Mutational analysis of a minibinder against Actinomycetospora RelE

The target was RelE, the mRNA-degrading endonuclease of the RelBE toxin-antitoxin system from Actinomycetospora.

Target sequence: MYRVETVGEDIDAAIDALPRDFVPAFDDLRSSLQEAPWDIGRPYVASNPRGSRTATFGPEGRGLVLYVVQERERVVALWQVTVAPI

Starting binder sequence: GVEWEVKSIQKLDNRYTLVFAKKGDAELPELIKEALEEKDGVLSDEQINEVSEITGVDLNEIASEFDNVEVPATLWTADKGVELLTVNITKLPQ

Structure prediction before any mutation:
Amino acid sequence: MYRVETVGEDIDAAIDALPRDFVPAFDDLRSSLQEAPWDIGRPYVASNPRGSRTATFGPEGRGLVLYVVQERERVVALWQVTVAPI
Amino acid sequence: GVEWEVKSIQKLDNRYTLVFAKKGDAELPELIKEALEEKDGVLSDEQINEVSEITGVDLNEIASEFDNVEVPATLWTADKGVELLTVNITKLPQ
Repeated sequence: MYRVETVGEDIDAAIDALPRDFVPAFDDLRSSLQEAPWDIGRPYVASNPRGSRTATFGPEGRGLVLYVVQERERVVALWQVTVAPI
Repeated sequence: GVEWEVKSIQKLDNRYTLVFAKKGDAELPELIKEALEEKDGVLSDEQINEVSEITGVDLNEIASEFDNVEVPATLWTADKGVELLTVNITKLPQ
């Protein structure tokens, strides 16, 4: 099992600011990242499969998490959490 | 009009996050595509200027609030093929 951590207070704030209808989906994504981070999402740069990864979440797939799996530390580091409004 | 429409600008203490949506059949300039698809997505000064042109949003003016910045960008797709560009203007630590 991995720990999911943010890289800084600004990412914590972005999570706290998630629209209400995105919160359950983010919580589900966080749980999935804790369990099997390599099995979800996609490499952001296809030619760098061990680099940063993206996963979408929430209504209409309008949430984005950019993250890195730090396998040695068993940490998933969240670099970006973004929601695209309609 | 612009080729990429601003959908949100969110300010946090150490960062601005801008989200743009592609209008119609707009394409990203090749210079921007290269940064987003073949590298870690951190934009150069030239690429920042190009994004400012296609969006109509002066990213350098926004970045001027910070002494030193890094500008990572992420191209992604929501459901139904809605193409989105996220630009983070991130304050670098001293």

All structures and changes in binding were computed, and none was measured.

The first mutant changed binder Glu37 to Trp and Trp76 to Glu. Glu37, in the first helix, only grazed target Val45, whereas Trp76, in the third strand, lay against target Thr56, Arg62, Gly63, Leu64 and Ala84. Predicted binding fell sharply relative to the starting design. The mutant could not be placed reliably on the target. Replacing a broad aromatic surface with a carboxylate was the likelier cause, although the mutations were not separated.

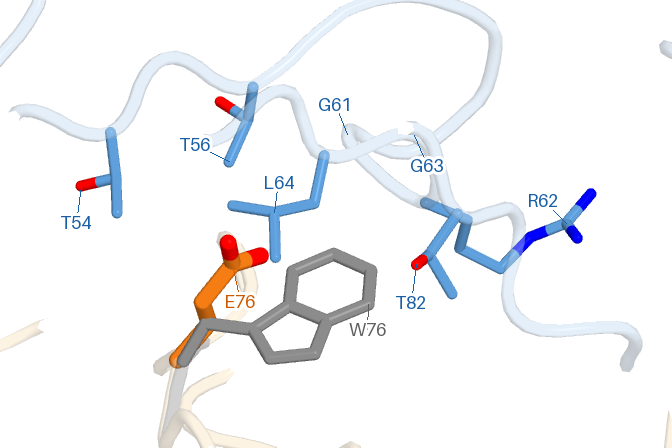
Trp76 to Glu overlaid on the earlier pose, with the old side chain gray, the new one orange, and target residues including Thr56, Arg62 and Leu64 blue. Throughout, dashed lines are the polar contacts of just the one model drawn; some don't hold up in repeat predictions, and the text doesn't count them.

The next mutant changed Lys7 to Ile and Leu12 to Met in the binder's first strand, where the original residues touched target Pro85 and Ala13, respectively. Its predicted affinity trailed far behind that of the starting design. No dependable bound structure emerged, leaving it unclear which mutation was responsible.

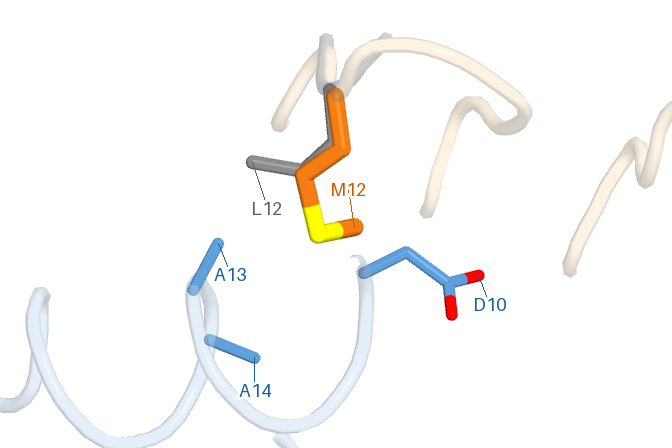
Leu12 to Met overlaid on the earlier pose, beside target Asp10, Ala13 and Ala14.

Binder Asp13 to Asn was then combined with Thr86 to Phe. Asp13, in a loop, had no steady target contact, while Thr86, in the fourth strand, rested against target Thr82. Owing to these mutations, the modelled complex weakened greatly. Its geometry was uncertain, but a phenyl ring may have been too bulky for the space that threonine occupied.

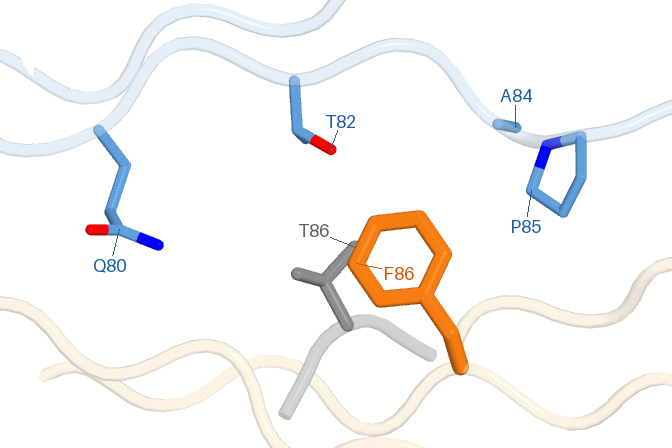
Thr86 to Phe near target Gln80, Thr82, Ala84 and Pro85.

Another mutant paired binder Lys7 to Gln with Asp79 to Glu. Lys7 touched target Pro85. Asp79, in a loop, lay against target Glu60, shared a backbone hydrogen bond with it, and also hydrogen-bonded to the backbone of target Gly61. The starting design was predicted to remain much the better binder. The new contacts could not be established. Glutamate kept the charge, so its extra length may have disturbed the loop's hydrogen bonds, though losing Lys7 could also have mattered.

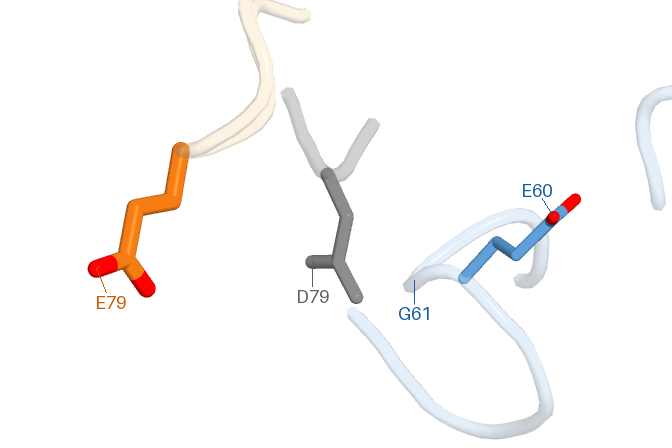
Asp79 to Glu overlaid on the earlier pose, beside target Glu60 and Gly61.

Arg15 to Ile altered a residue of the binder's second strand that formed a salt bridge with target Asp10. Computed binding dropped steeply below that of the starting design. No reliable pose was obtained, but isoleucine could offer the carboxylate neither charge nor hydrogen bond, a plausible reason for the loss.

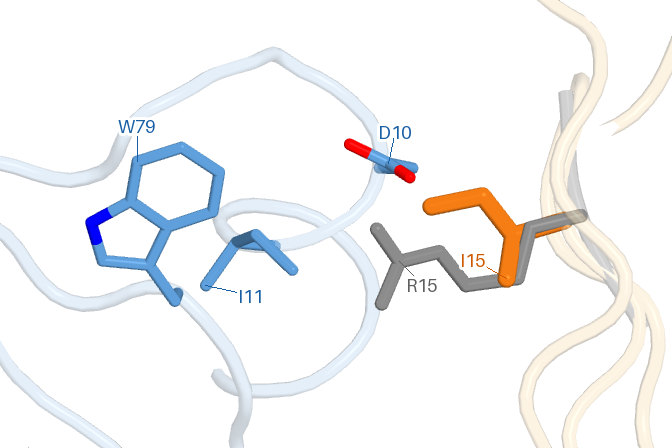
Arg15 to Ile overlaid on the earlier pose, near target Asp10, Ile11 and Trp79.

Binder Thr86 to Asn changed only the residue lying against target Thr82. The predicted affinity was lower than that of the starting design. The binding mode was uncertain. Asparagine lacks threonine's branched shape and methyl group, and so may have suited the strand and its packing less well.

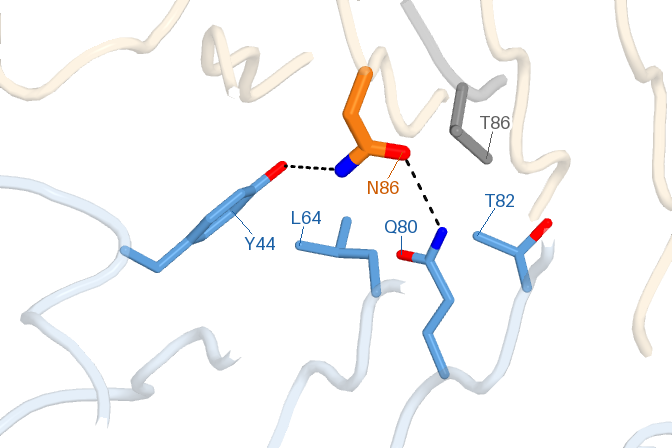
Thr86 to Asn near target Tyr44, Leu64, Gln80 and Thr82.

Binder Lys7 to Val and Arg15 to Ala together replaced the residue touching target Pro85 and the salt-bridge partner of target Asp10. With this pair, the complex was predicted to weaken markedly relative to the start. It had no well-defined pose. Loss of a polar partner for Asp10 may again have contributed, as may the shorter side chain at position 7.

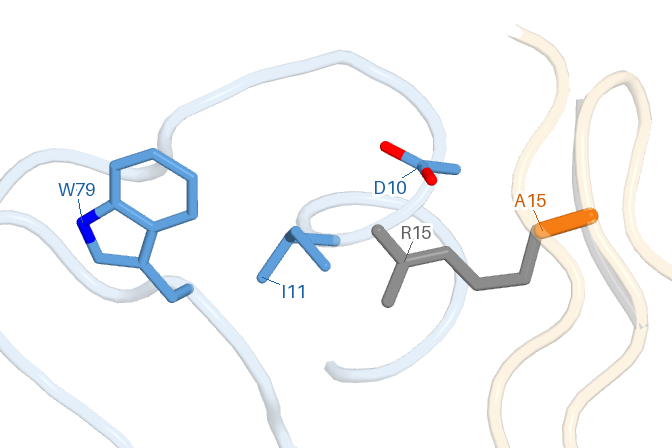
Arg15 to Ala overlaid on the earlier pose, near target Asp10, Ile11 and Trp79.

Thr74 to Ile was made in the binder's third strand, where threonine contacted target Tyr44 and Leu64 and hydrogen-bonded to target Gln80. The starting design was expected to outperform this mutant by a wide margin. The isoleucine's contacts could not be assigned, but in this background the binder may have depended on the hydrogen bond to Gln80.

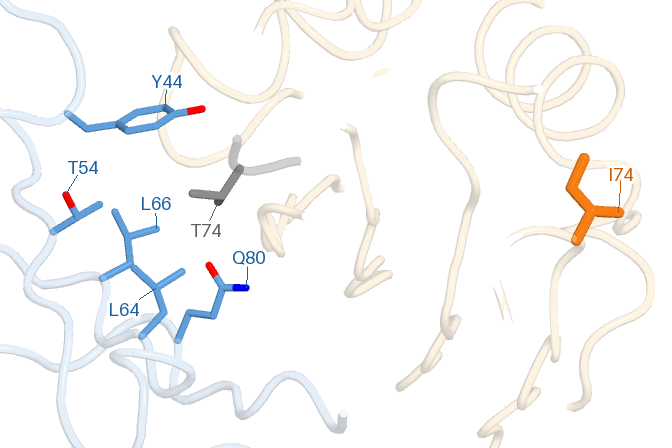
Thr74 to Ile overlaid on the earlier pose, among target Tyr44, Leu64, Leu66 and Gln80.

The following mutant combined binder Arg15 to Pro with Thr74 to Ile, replacing the polar partners of target Asp10 and Gln80. Predicted binding went far below that of the starting design. No trustworthy complex was obtained. Besides the loss of both polar side chains, proline may have distorted the second strand.

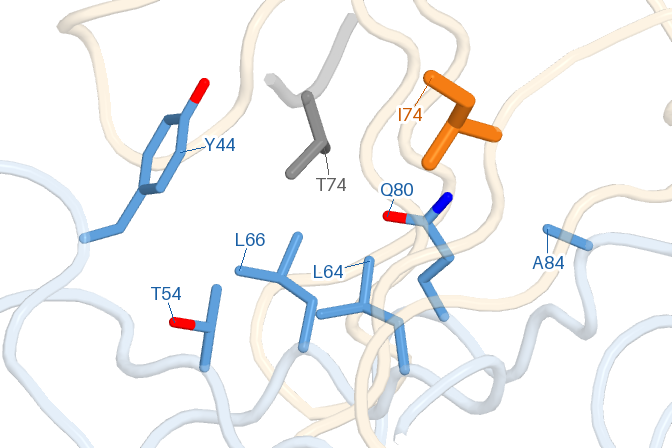
Thr74 to Ile in the double mutant, overlaid on the earlier pose near target Tyr44, Leu64, Leu66 and Gln80.

Binder Leu12 to Arg and Thr86 to Ile changed the residues that touched target Ala13 and Thr82, respectively. Their computed affinity fell well short of the starting design's. The pose was unresolved and the mutations were not separated, although the result agreed with the other losses seen on replacing Thr86.

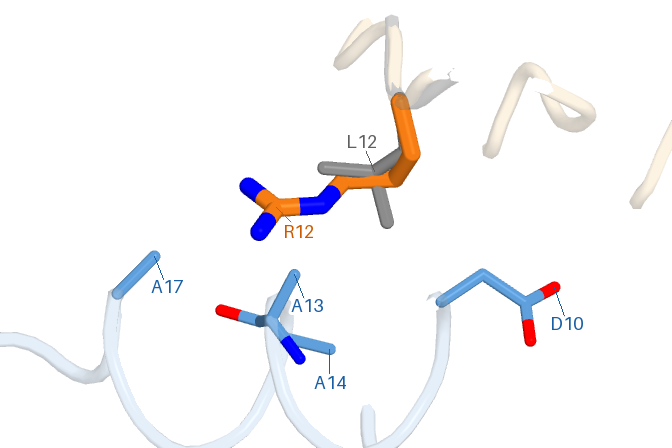
Leu12 to Arg overlaid on the earlier pose, beside target Asp10, Ala13, Ala14 and Ala17.

Ala78 to Thr enlarged a residue of the binder's third strand that lay against target Arg62. Owing to this mutation, the modelled complex strengthened, and the mutant became the best design so far. Thr78 kept the contact with Arg62, while binder Asn14 gained a backbone hydrogen bond to target Asp10 and binder Lys80 came against target Glu60. Threonine favors strand conformations and may have steadied this segment and the adjoining loop.

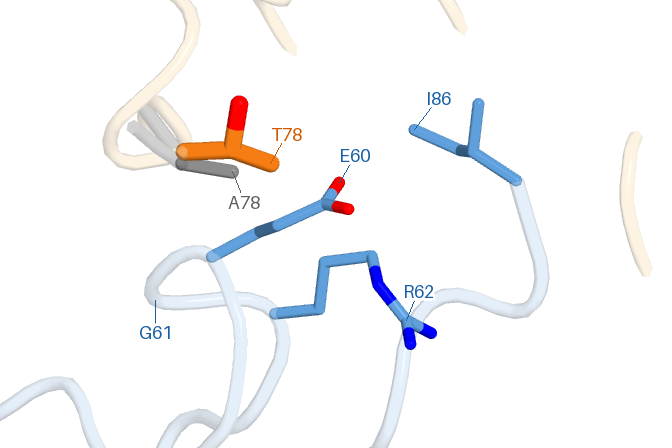
Ala78 to Thr near target Glu60, Gly61, Arg62 and Ile86.

With Thr78 carried forward, Val19 to Leu was made in the binder's second strand, where valine lightly brushed target Thr82 and Ala84. The best design so far was predicted to remain the better binder. Leu19 did rest against Ala84, so the contacts did not explain the decline.

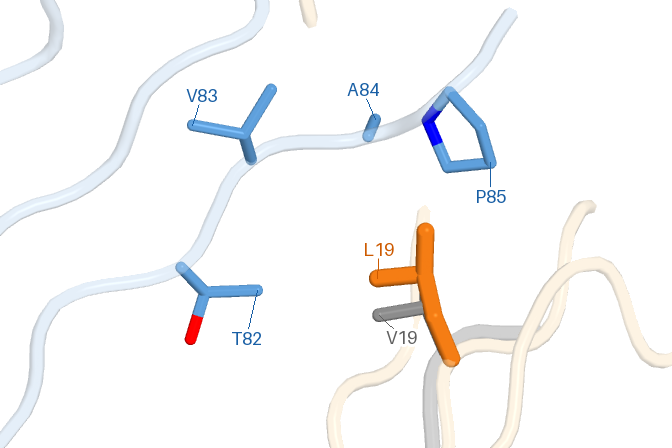
Val19 to Leu beside target Thr82, Val83, Ala84 and Pro85.

Binder Leu12 to Trp and Thr74 to Ile were next introduced together. In the Thr78 design, Leu12 touched target Asp10, and Thr74 contacted target Tyr44 and Leu64 and hydrogen-bonded to Gln80. Predicted binding went up, and both mutations were carried forward. Trp12 spread across Asp10, Ala13, Ala14 and Ala17 of a target helix. Ile74 lost the hydrogen bond but lay against Tyr44, Leu64, Leu66 and Gln80. Because Thr74 to Ile had fared badly in the starting design, its added nonpolar packing probably paid off only with support from Thr78, Trp12 or both.

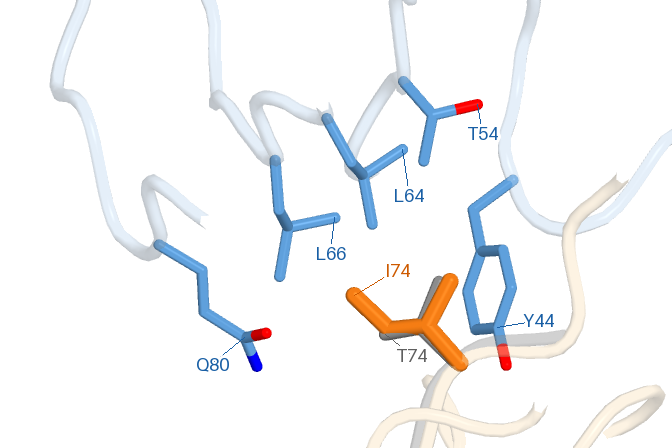
Thr74 to Ile among target Tyr44, Thr54, Leu64, Leu66 and Gln80.

Binder Thr78 to Ala then restored the original residue opposite target Arg62. The predicted affinity lagged far behind that of the best design so far. The binder no longer took up a reliable pose, suggesting that the interface containing Trp12 and Ile74 still depended on Thr78.

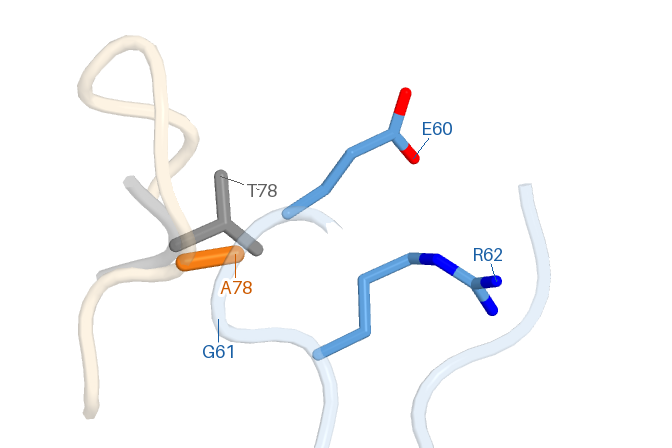
Thr78 to Ala beside target Glu60, Gly61 and Arg62.

Binder Asp13 to Lys was combined with Arg15 to Ser. In the best design so far, Asp13 made a backbone hydrogen bond to target Asp10, with the two negative charges close together, and Arg15 now only skimmed target Asp10, Ile11, Trp79 and Gln80. With these mutations the complex was predicted to strengthen, and both were kept. Lys13 retained the backbone hydrogen bond and formed a salt bridge with target Glu9. Ser15 hydrogen-bonded to Asp10 through both backbone and side chain, and binder Asn88 came against target Gln80. Relief of charge repulsion and a compact polar partner for Asp10 were both plausible contributors.

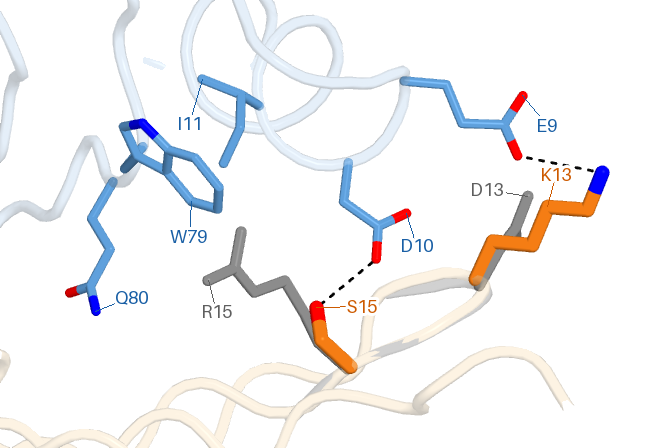
Arg15 to Ser and Asp13 to Lys near target Glu9, Asp10, Ile11, Trp79 and Gln80.

Binder Trp12 to Arg replaced the ring covering target Asp10, Ala13, Ala14 and Ala17. This mutant was predicted to roughly match the best design so far, which was retained. Arg12 kept all of those contacts except Ala17. Its long aliphatic stem may have stood in for the ring, and its charge probably suited the acidic surroundings.

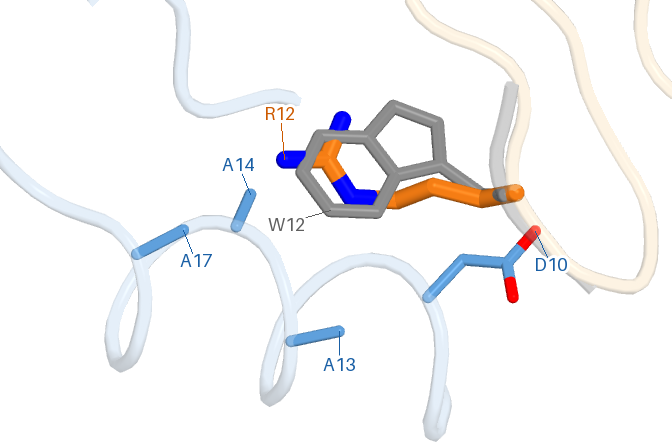
Trp12 to Arg beside target Asp10, Ala13, Ala14 and Ala17.

Binder Trp76 to Lys was paired with Asp79 to Leu. Trp76 covered target Thr56, Arg62, Gly63, Leu64 and Ala84, and Asp79 touched and hydrogen-bonded to target Glu60 and Gly61. Computed binding fell sharply relative to the best design so far. No dependable pose remained, and the loss of aromatic packing, of the polar loop contact, or of both could have been responsible.

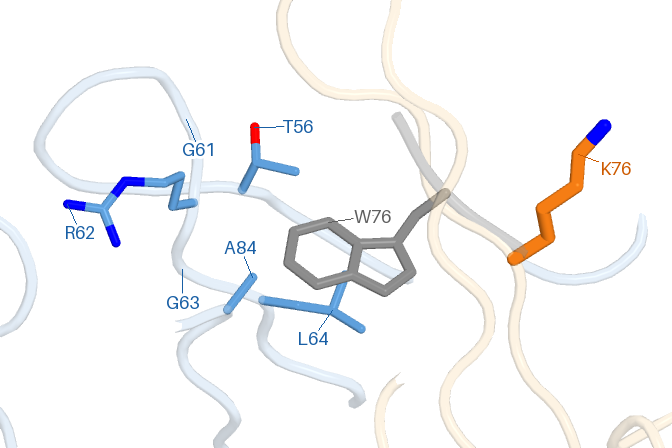
Trp76 to Lys overlaid on the earlier pose, near target Thr56, Arg62, Gly63, Leu64 and Ala84.

The best design overall carried Leu12 to Trp, Asp13 to Lys, Arg15 to Ser, Thr74 to Ile and Ala78 to Thr. It was predicted to bind far better than the starting design, and its interface was modelled with confidence.

Final binder sequence: GVEWEVKSIQKWKNSYTLVFAKKGDAELPELIKEALEEKDGVLSDEQINEVSEITGVDLNEIASEFDNVEVPAILWTTDKGVELLTVNITKLPQ

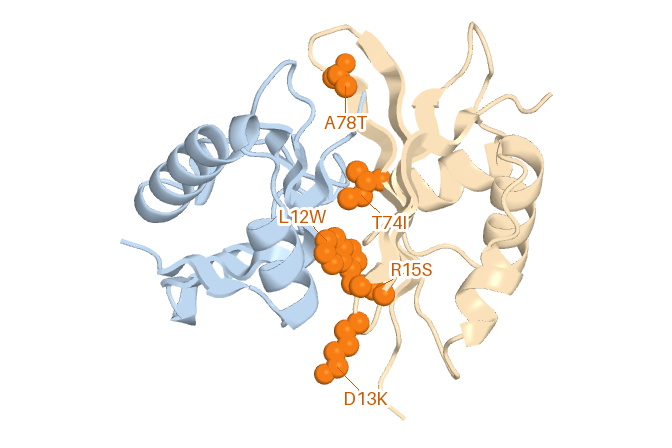
The final complex, with the target pale blue, the binder pale orange, and side chains that differ from the start shown as orange spheres.

Overall, the predictions favored an interface built on the binder's third strand and the following loop. It placed a large aromatic residue at position 76 over target Arg62, Gly63 and Leu64, threonine rather than alanine at 78, and aspartate at 79 against target Glu60 and Gly61. Thr78 had the clearest support, having been tested alone in both directions, whereas Trp76 and Asp79 were replaced only in double mutants. Isoleucine at 74, facing target Tyr44, Leu64 and Leu66, was favored only alongside Thr78 and Trp12.

Against the target helix, the predictions favored a large side chain such as tryptophan or arginine at binder position 12, and a positive charge at 13 together with a hydrogen-bond donor at 15 to complement target Glu9 and Asp10. They disfavored nonpolar residues at binder position 15, leucine at 19, and every mutant that put a charge at 76 or replaced Lys7, Asp79 or Thr86, although Lys7 was never changed alone.